# Side-chain replacements in a minibinder against an IS3/IS911 family transposase

The binder covers a largely hydrophobic face of a helix near the target's C-terminus, flanked by charged side chains, and reaches a nearby patch from earlier in the chain. The target is an IS3/IS911 family transposase from Bacillota, possibly a single domain, and the binder has 67 residues. All structures and binding effects described here are computed; nothing is measured.

Target sequence: MRIKGVRKNLTLEDRVEVVKHYLEISRDYSETAIKFEVSYQQVYQWVQKYNKFGVDGLIDRRGKRKAEDELTEVEKLKLNIKLLEAKNRRIELENAFLKKLNELEGV

Starting binder sequence: SKKKEARVMKRTKKVLKKVLKSQTNPSISKAILRPELKKRRKRFRKVFGVSEQVEEVFDLAEELLAN

Here is the predicted structure of the unmutated complex.
Amino acid sequence: MRIKGVRKNLTLEDRVEVVKHYLEISRDYSETAIKFEVSYQQVYQWVQKYNKFGVDGLIDRRGKRKAEDELTEVEKLKLNIKLLEAKNRRIELENAFLKKLNELEGV
Amino acid sequence: SKKKEARVMKRTKKVLKKVLKSQTNPSISKAILRPELKKRRKRFRKVFGVSEQVEEVFDLAEELLAN
Repeated sequence: MRIKGVRKNLTLEDRVEVVKHYLEISRDYSETAIKFEVSYQQVYQWVQKYNKFGVDGLIDRRGKRKAEDELTEVEKLKLNIKLLEAKNRRIELENAFLKKLNELEGV
Repeated sequence: SKKKEARVMKRTKKVLKKVLKSQTNPSISKAILRPELKKRRKRFRKVFGVSEQVEEVFDLAEELLAN
């Protein structure tokens, strides 16, 4: 058993879970980085690449990660739907809050 | 008094708007906001009493700040 410091060998599924947590729960790069034992810069970059390219931005095509590049379009679509649903749940919460806050301001 | 009520409402709205901004602005610390929100909630209840509609606002705000 090795004791881990900074993680180096994250899978696509691991990266998806990091981005999902950021989008759905945290909206905090530092909190997410600490929770998943990765660097702030990794979380920031994965979120930016997801925002720009979807799940394709999370696929690591360098070195020995060729298996990630071989995902079917259906598998990629399912991961994209998972992250979109997480983001939508958070946006719905934010919208509900904004609506209630606006009602408070109207008084 | 009407002046106290206005001041408490204004301060409460300011913190609630900051909770919303914290969702897109990483410079705003949720760790600092959580105790401030709890303080505002307590003060609001003391001045205005408990209402279901306002408690829903605070519940949602606390959920937005949860990890």

At the start, binder helices 1 and 3 surround target F97, while helix 2 meets target S26 and R27. Each step is made on, and compared with, the working design, the best so far.

## 1. K17R and L60M

Together, these replacements are predicted to improve binding. In helix 1, R17 keeps lysine's salt bridge with target E105 and also rests against L101. In helix 3, M60 extends leucine's contact with target A96 and F97 to L93 and K100, plausibly through its longer, flexible side chain. Although binder Q23 loses its hydrogen bond to target R27, both replacements enter the working design.

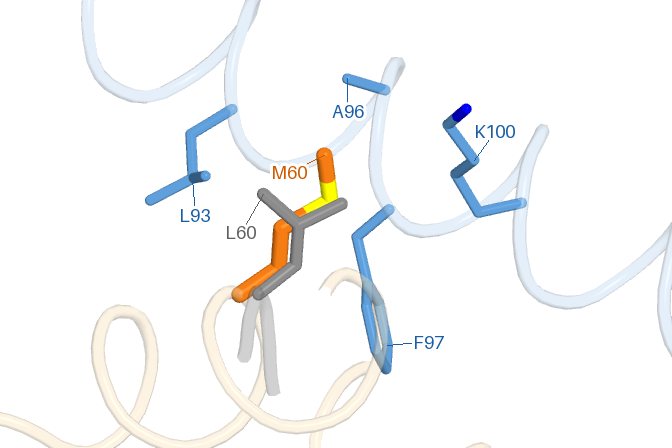
L60M beside target L93, A96, F97 and K100, with the old side chain gray, the new one orange and target residues blue. In every panel, a dashed line is a polar contact in that particular model; some don't hold up in repeat predictions, and the text doesn't count them.

## 2. R17K, L20E and N67Y

This combination is expected to reduce affinity sharply, and no reliable complex emerges. Binder L20 lies against target E94, F97 and L98, where glutamate would face both hydrophobic groups and a like charge. That is a plausible cause, though the return to K17 and the terminal tyrosine near target E31 may contribute.

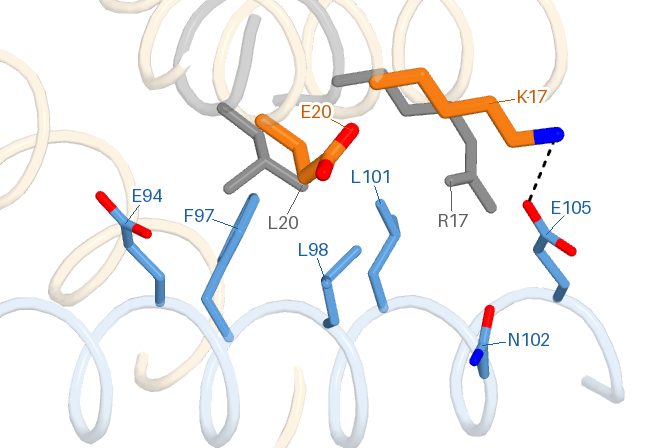
L20E and R17K near target E94, F97, L98, L101 and E105.

## 3. Q23W, K30W and M60I

Binding is predicted to be severely impaired, leaving the binder's placement uncertain. The tryptophans replace side chains that hydrogen-bond to target R90 and the S26 backbone, respectively, and may be too bulky. Branched I60 might also lack methionine's reach across the target helix.

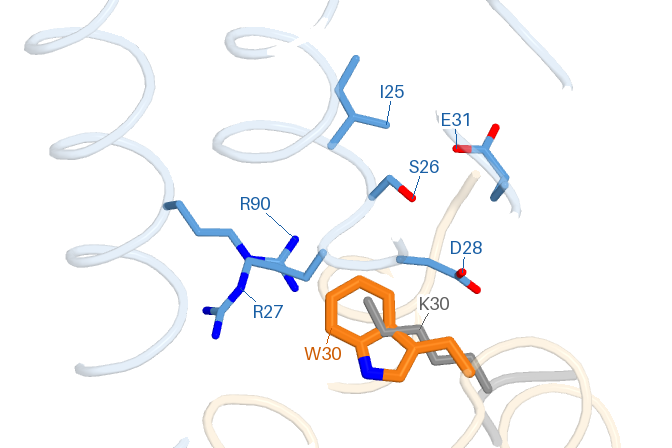
K30W near target S26, R27, E31 and R90.

## 4. R43E and Q53M

The pair is expected to hurt considerably. Position 43, in helix 2, has no persistent target contact with either side chain, and M53 only grazes target E103 and L104. Elsewhere, binder K13 lets go of target L104, and R17 of L101. The local contacts do not explain so large an effect.

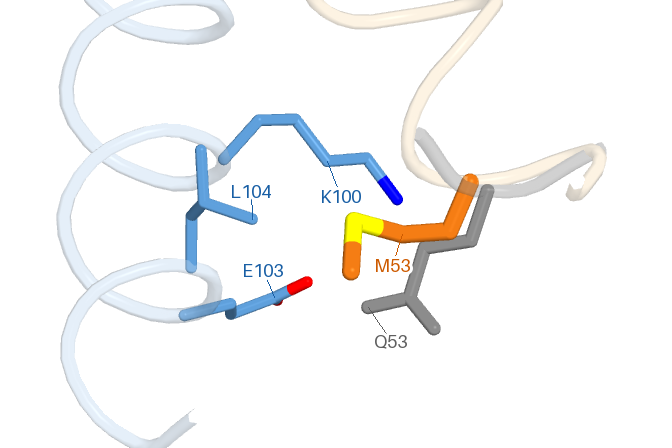
Q53M near target K100, E103 and L104.

## 5. Q23L, R34Q and A61K

A large drop in affinity is expected, with no dependable binding arrangement. Leucine cannot form Q23's hydrogen bond to target R90, nor glutamine R34's salt bridge with target E31. Binder A61 sits against target F97, where a long, charged lysine seems especially hard to accommodate.

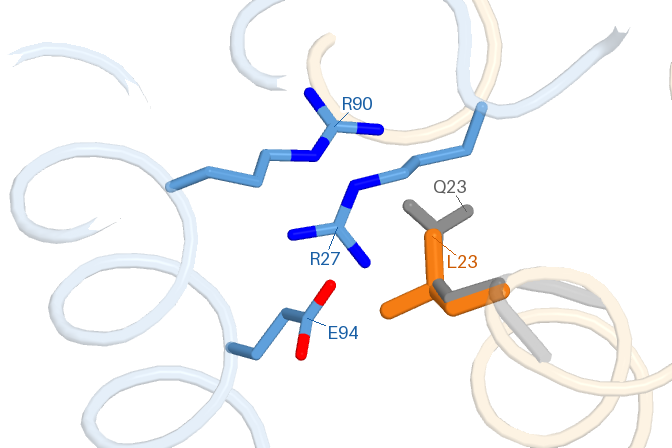
Q23L near target R27, R90 and E94, with the variant superimposed on the earlier design's pose.

## 6. R17H, L20R and L64I

These replacements are predicted to impair binding greatly, and the complex is poorly defined. Histidine is unlikely to preserve the salt bridge with target E105, while R20 brings charge toward F97 and L98. Isoleucine may fit differently from binder L64, which contacts target L93, E94 and F97.

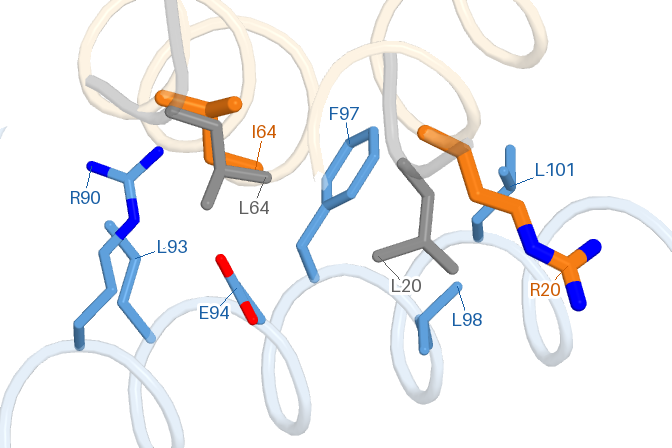
L64I and L20R near target R90, L93, E94, F97, L98 and L101.

## 7. L16M, A61Y and E63D

This set is expected to hurt badly and yields no trustworthy pose. Binder L16 and A61 both touch target F97, and exchanging alanine for tyrosine could crowd that ring. D63 also shortens a side chain lying against target L93, so the cause remains unresolved.

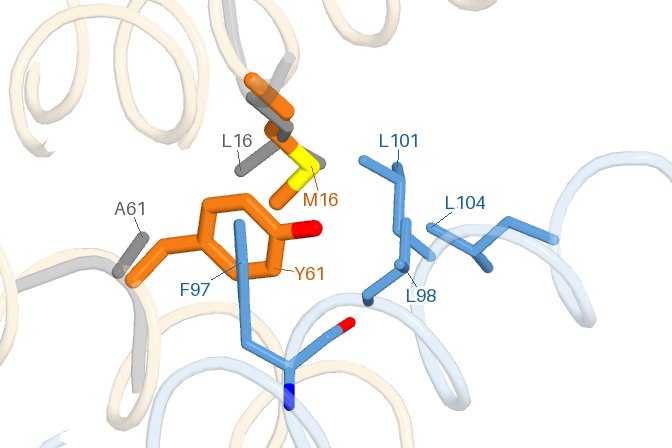
L16M and A61Y near target F97, L98, L101 and L104, with the variant overlaid on the earlier design's pose.

## 8. R34K, V57M and E63I

Predicted binding is essentially unchanged. M57 adds target L104 to valine's contacts with F97 and K100, and I63 stays against L93. K34 loses the salt bridge with target E31, which therefore appears dispensable in this combination. Gains and losses may cancel, and the working design is retained.

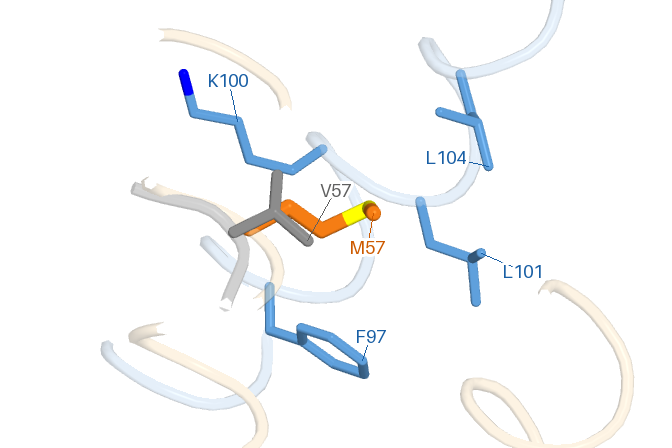
V57M beside target F97, K100, L101 and L104.

## 9. K30D and V54M

Affinity is expected to fall with this pair. M54, in helix 3, makes fuller contact with target L104 than valine does, but D30 loses lysine's hydrogen bond to the target S26 backbone. Aspartate removes a like charge near target R90, yet is short and cannot donate that bond, which may matter more.

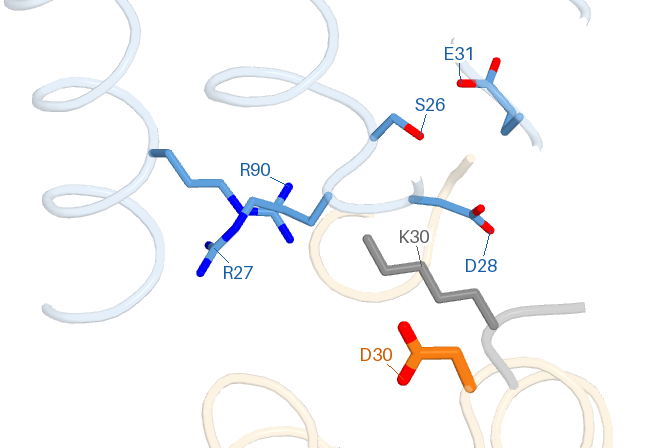
K30D near target S26, R27, D28, E31 and R90.

## 10. K13R, R17Y and A31L

The combination is predicted to impair binding. The salt bridge with target E105 passes from binder position 17 to R13, while Y17 hydrogen-bonds to target N102. However, R13 gives up lysine's packing and hydrogen bond with target L104, a possible cost. In helix 2, L31 loses alanine's marginal contact with target E31.

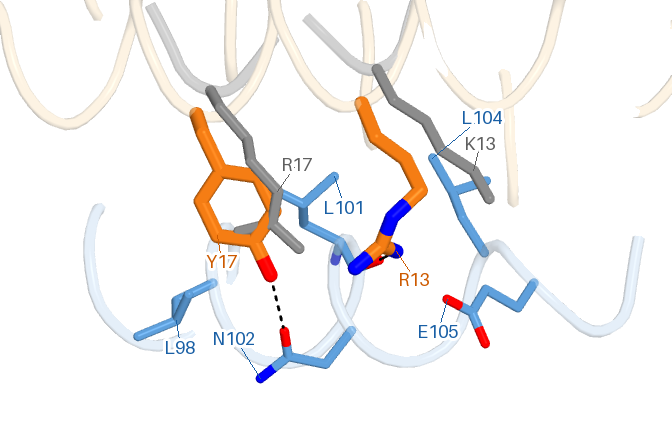
R17Y and K13R near target L101, N102, L104 and E105.

## 11. L20A and Q53M

These replacements are expected to hurt. A20 still meets target F97 but no longer reaches E94 or L98, and M53 only brushes L104. Binder V19 gains contact with F97, while R17 leaves target L101. Lost packing may contribute, but Q53M also appears in step 4, so alanine cannot be singled out.

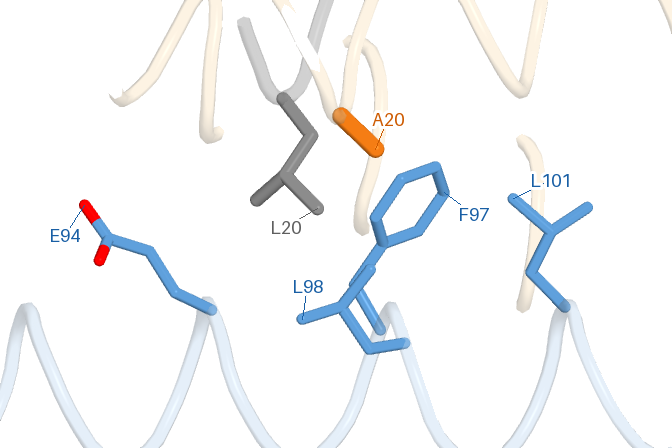
L20A near target E94, F97, L98 and L101.

## 12. Q23M, Q53K and V57L

Weaker binding is predicted for this variant. M23 remains against target E94 but loses the hydrogen bond to R90, and binder L20 loses contact with E94. K53 has no lasting target contact. L57 extends valine's contacts to target L101 and L104, apparently without compensating.

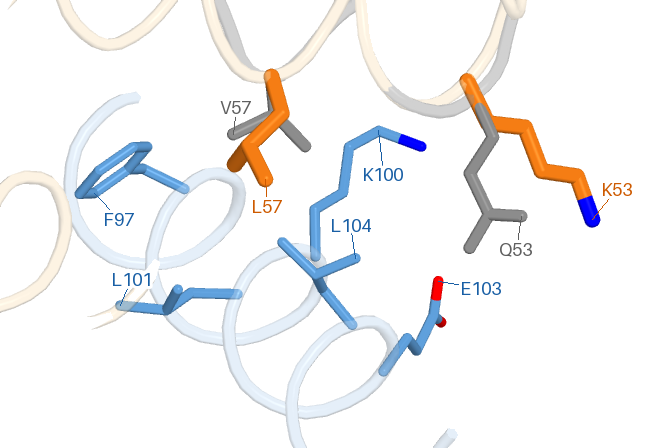
V57L and Q53K near target F97, K100, L101, E103 and L104.

## 13. L16F and R34L

The pair is expected to reduce affinity substantially. F16 keeps target F97 and L101 and adds L104, but binder K13 stops packing against L104, and L20 loses target E94 and L98. The larger ring may displace helix 1. L34 also forfeits the salt bridge with target E31, although step 8 tolerates that loss.

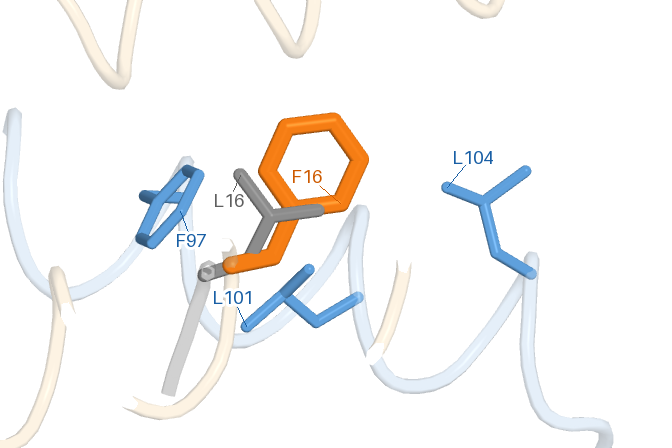
L16F beside target F97, L101 and L104.

## 14. L20Y, V57E and L64E

Severe impairment of binding is predicted, without a credible complex. The glutamates replace helix 3 side chains that cover target F97, and burying charge there is probably costly. Y20 adds bulk against the same ring from helix 1.

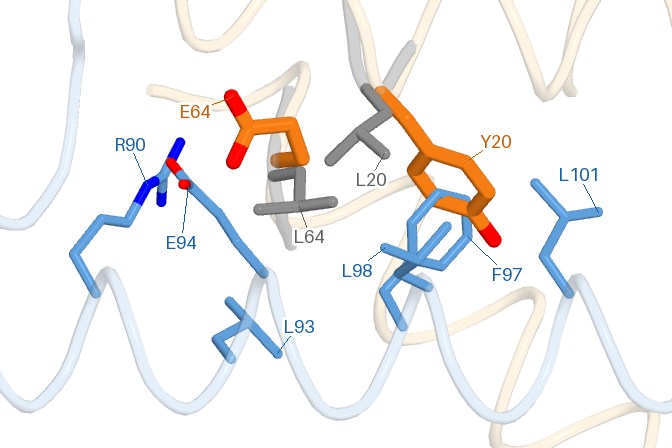
L64E and L20Y near target R90, L93, E94, F97 and L98, with the variant placed on the earlier design's pose.

## 15. Q23Y and R34Y

The two tyrosines are expected to hurt greatly, and the binder cannot be placed reliably. They replace the side chains bonded to target R90 and E31. As with tryptophan in step 3, a rigid ring at binder position 23 may fit poorly beside target E94.

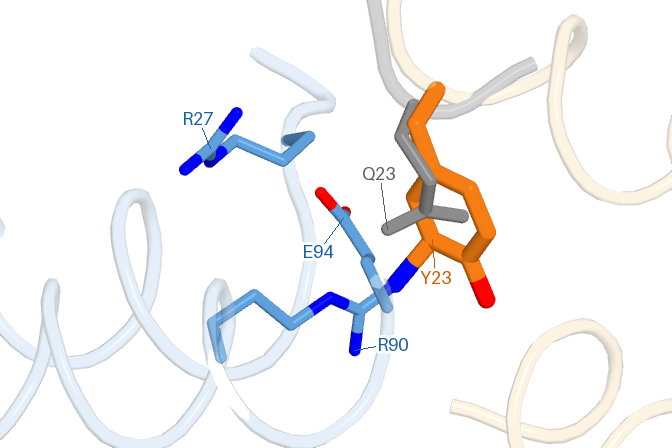
Q23Y near target R27, R90 and E94.

## 16. L20A, Q23M and E63A

This combination is predicted to improve binding greatly. M23 gives up the hydrogen bond to target R90 and lies against E94 and L98, both previously contacted by binder L20. A20 only skims target F97, L98 and L101, while binder V19 gains contact with F97.

L20A and Q23M each appear in an earlier unfavorable step, so they may be complementary, with alanine making room for methionine. E63A could also contribute: it reduces contact with target L93 to a light touch and removes a negative charge from the vicinity of target E94. All three are carried forward.

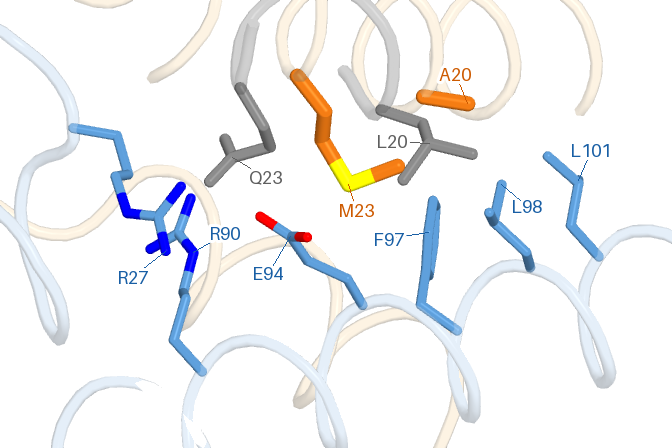
L20A and Q23M near target R90, E94, F97, L98 and L101.

## The final design and what the target favors

Step 16 gives the best design overall, carrying K17R, L20A, Q23M, M60 in place of L60, and E63A. Its interface is modelled with confidence, and it is expected to bind far better than the starting design.

Final binder sequence: SKKKEARVMKRTKKVLRKVAKSMTNPSISKAILRPELKKRRKRFRKVFGVSEQVEEVFDMAEALLAN

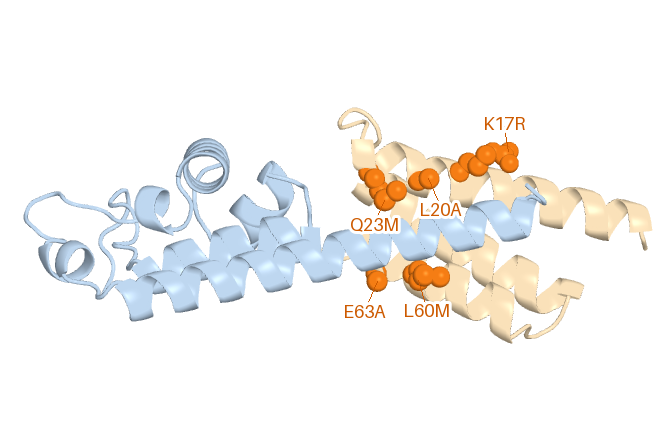
The final complex, with the target pale blue, the binder pale orange and side chains that differ from the start shown as orange spheres.

The predictions favor nonpolar, nonaromatic side chains around target F97: binder L16, V19, V57, M60, a small A61 and L64. Flexible M23 covers target E94 and L98, and is favored alongside alanines at 20 and 63. At the edges, the preferred design keeps K13 against target L104 and E105, R17 paired with E105, E56 with K100, and R34 with E31, while K30 donates hydrogen bonds to the backbone of S26 and R27.

The predictions disfavor combinations that put charge at binder positions 20, 57, 61 or 64, or aromatic rings at 16, 20, 23 or 61. Added contact with target L104 does not reliably help. Because every step combines replacements, these preferences for individual positions remain inferences.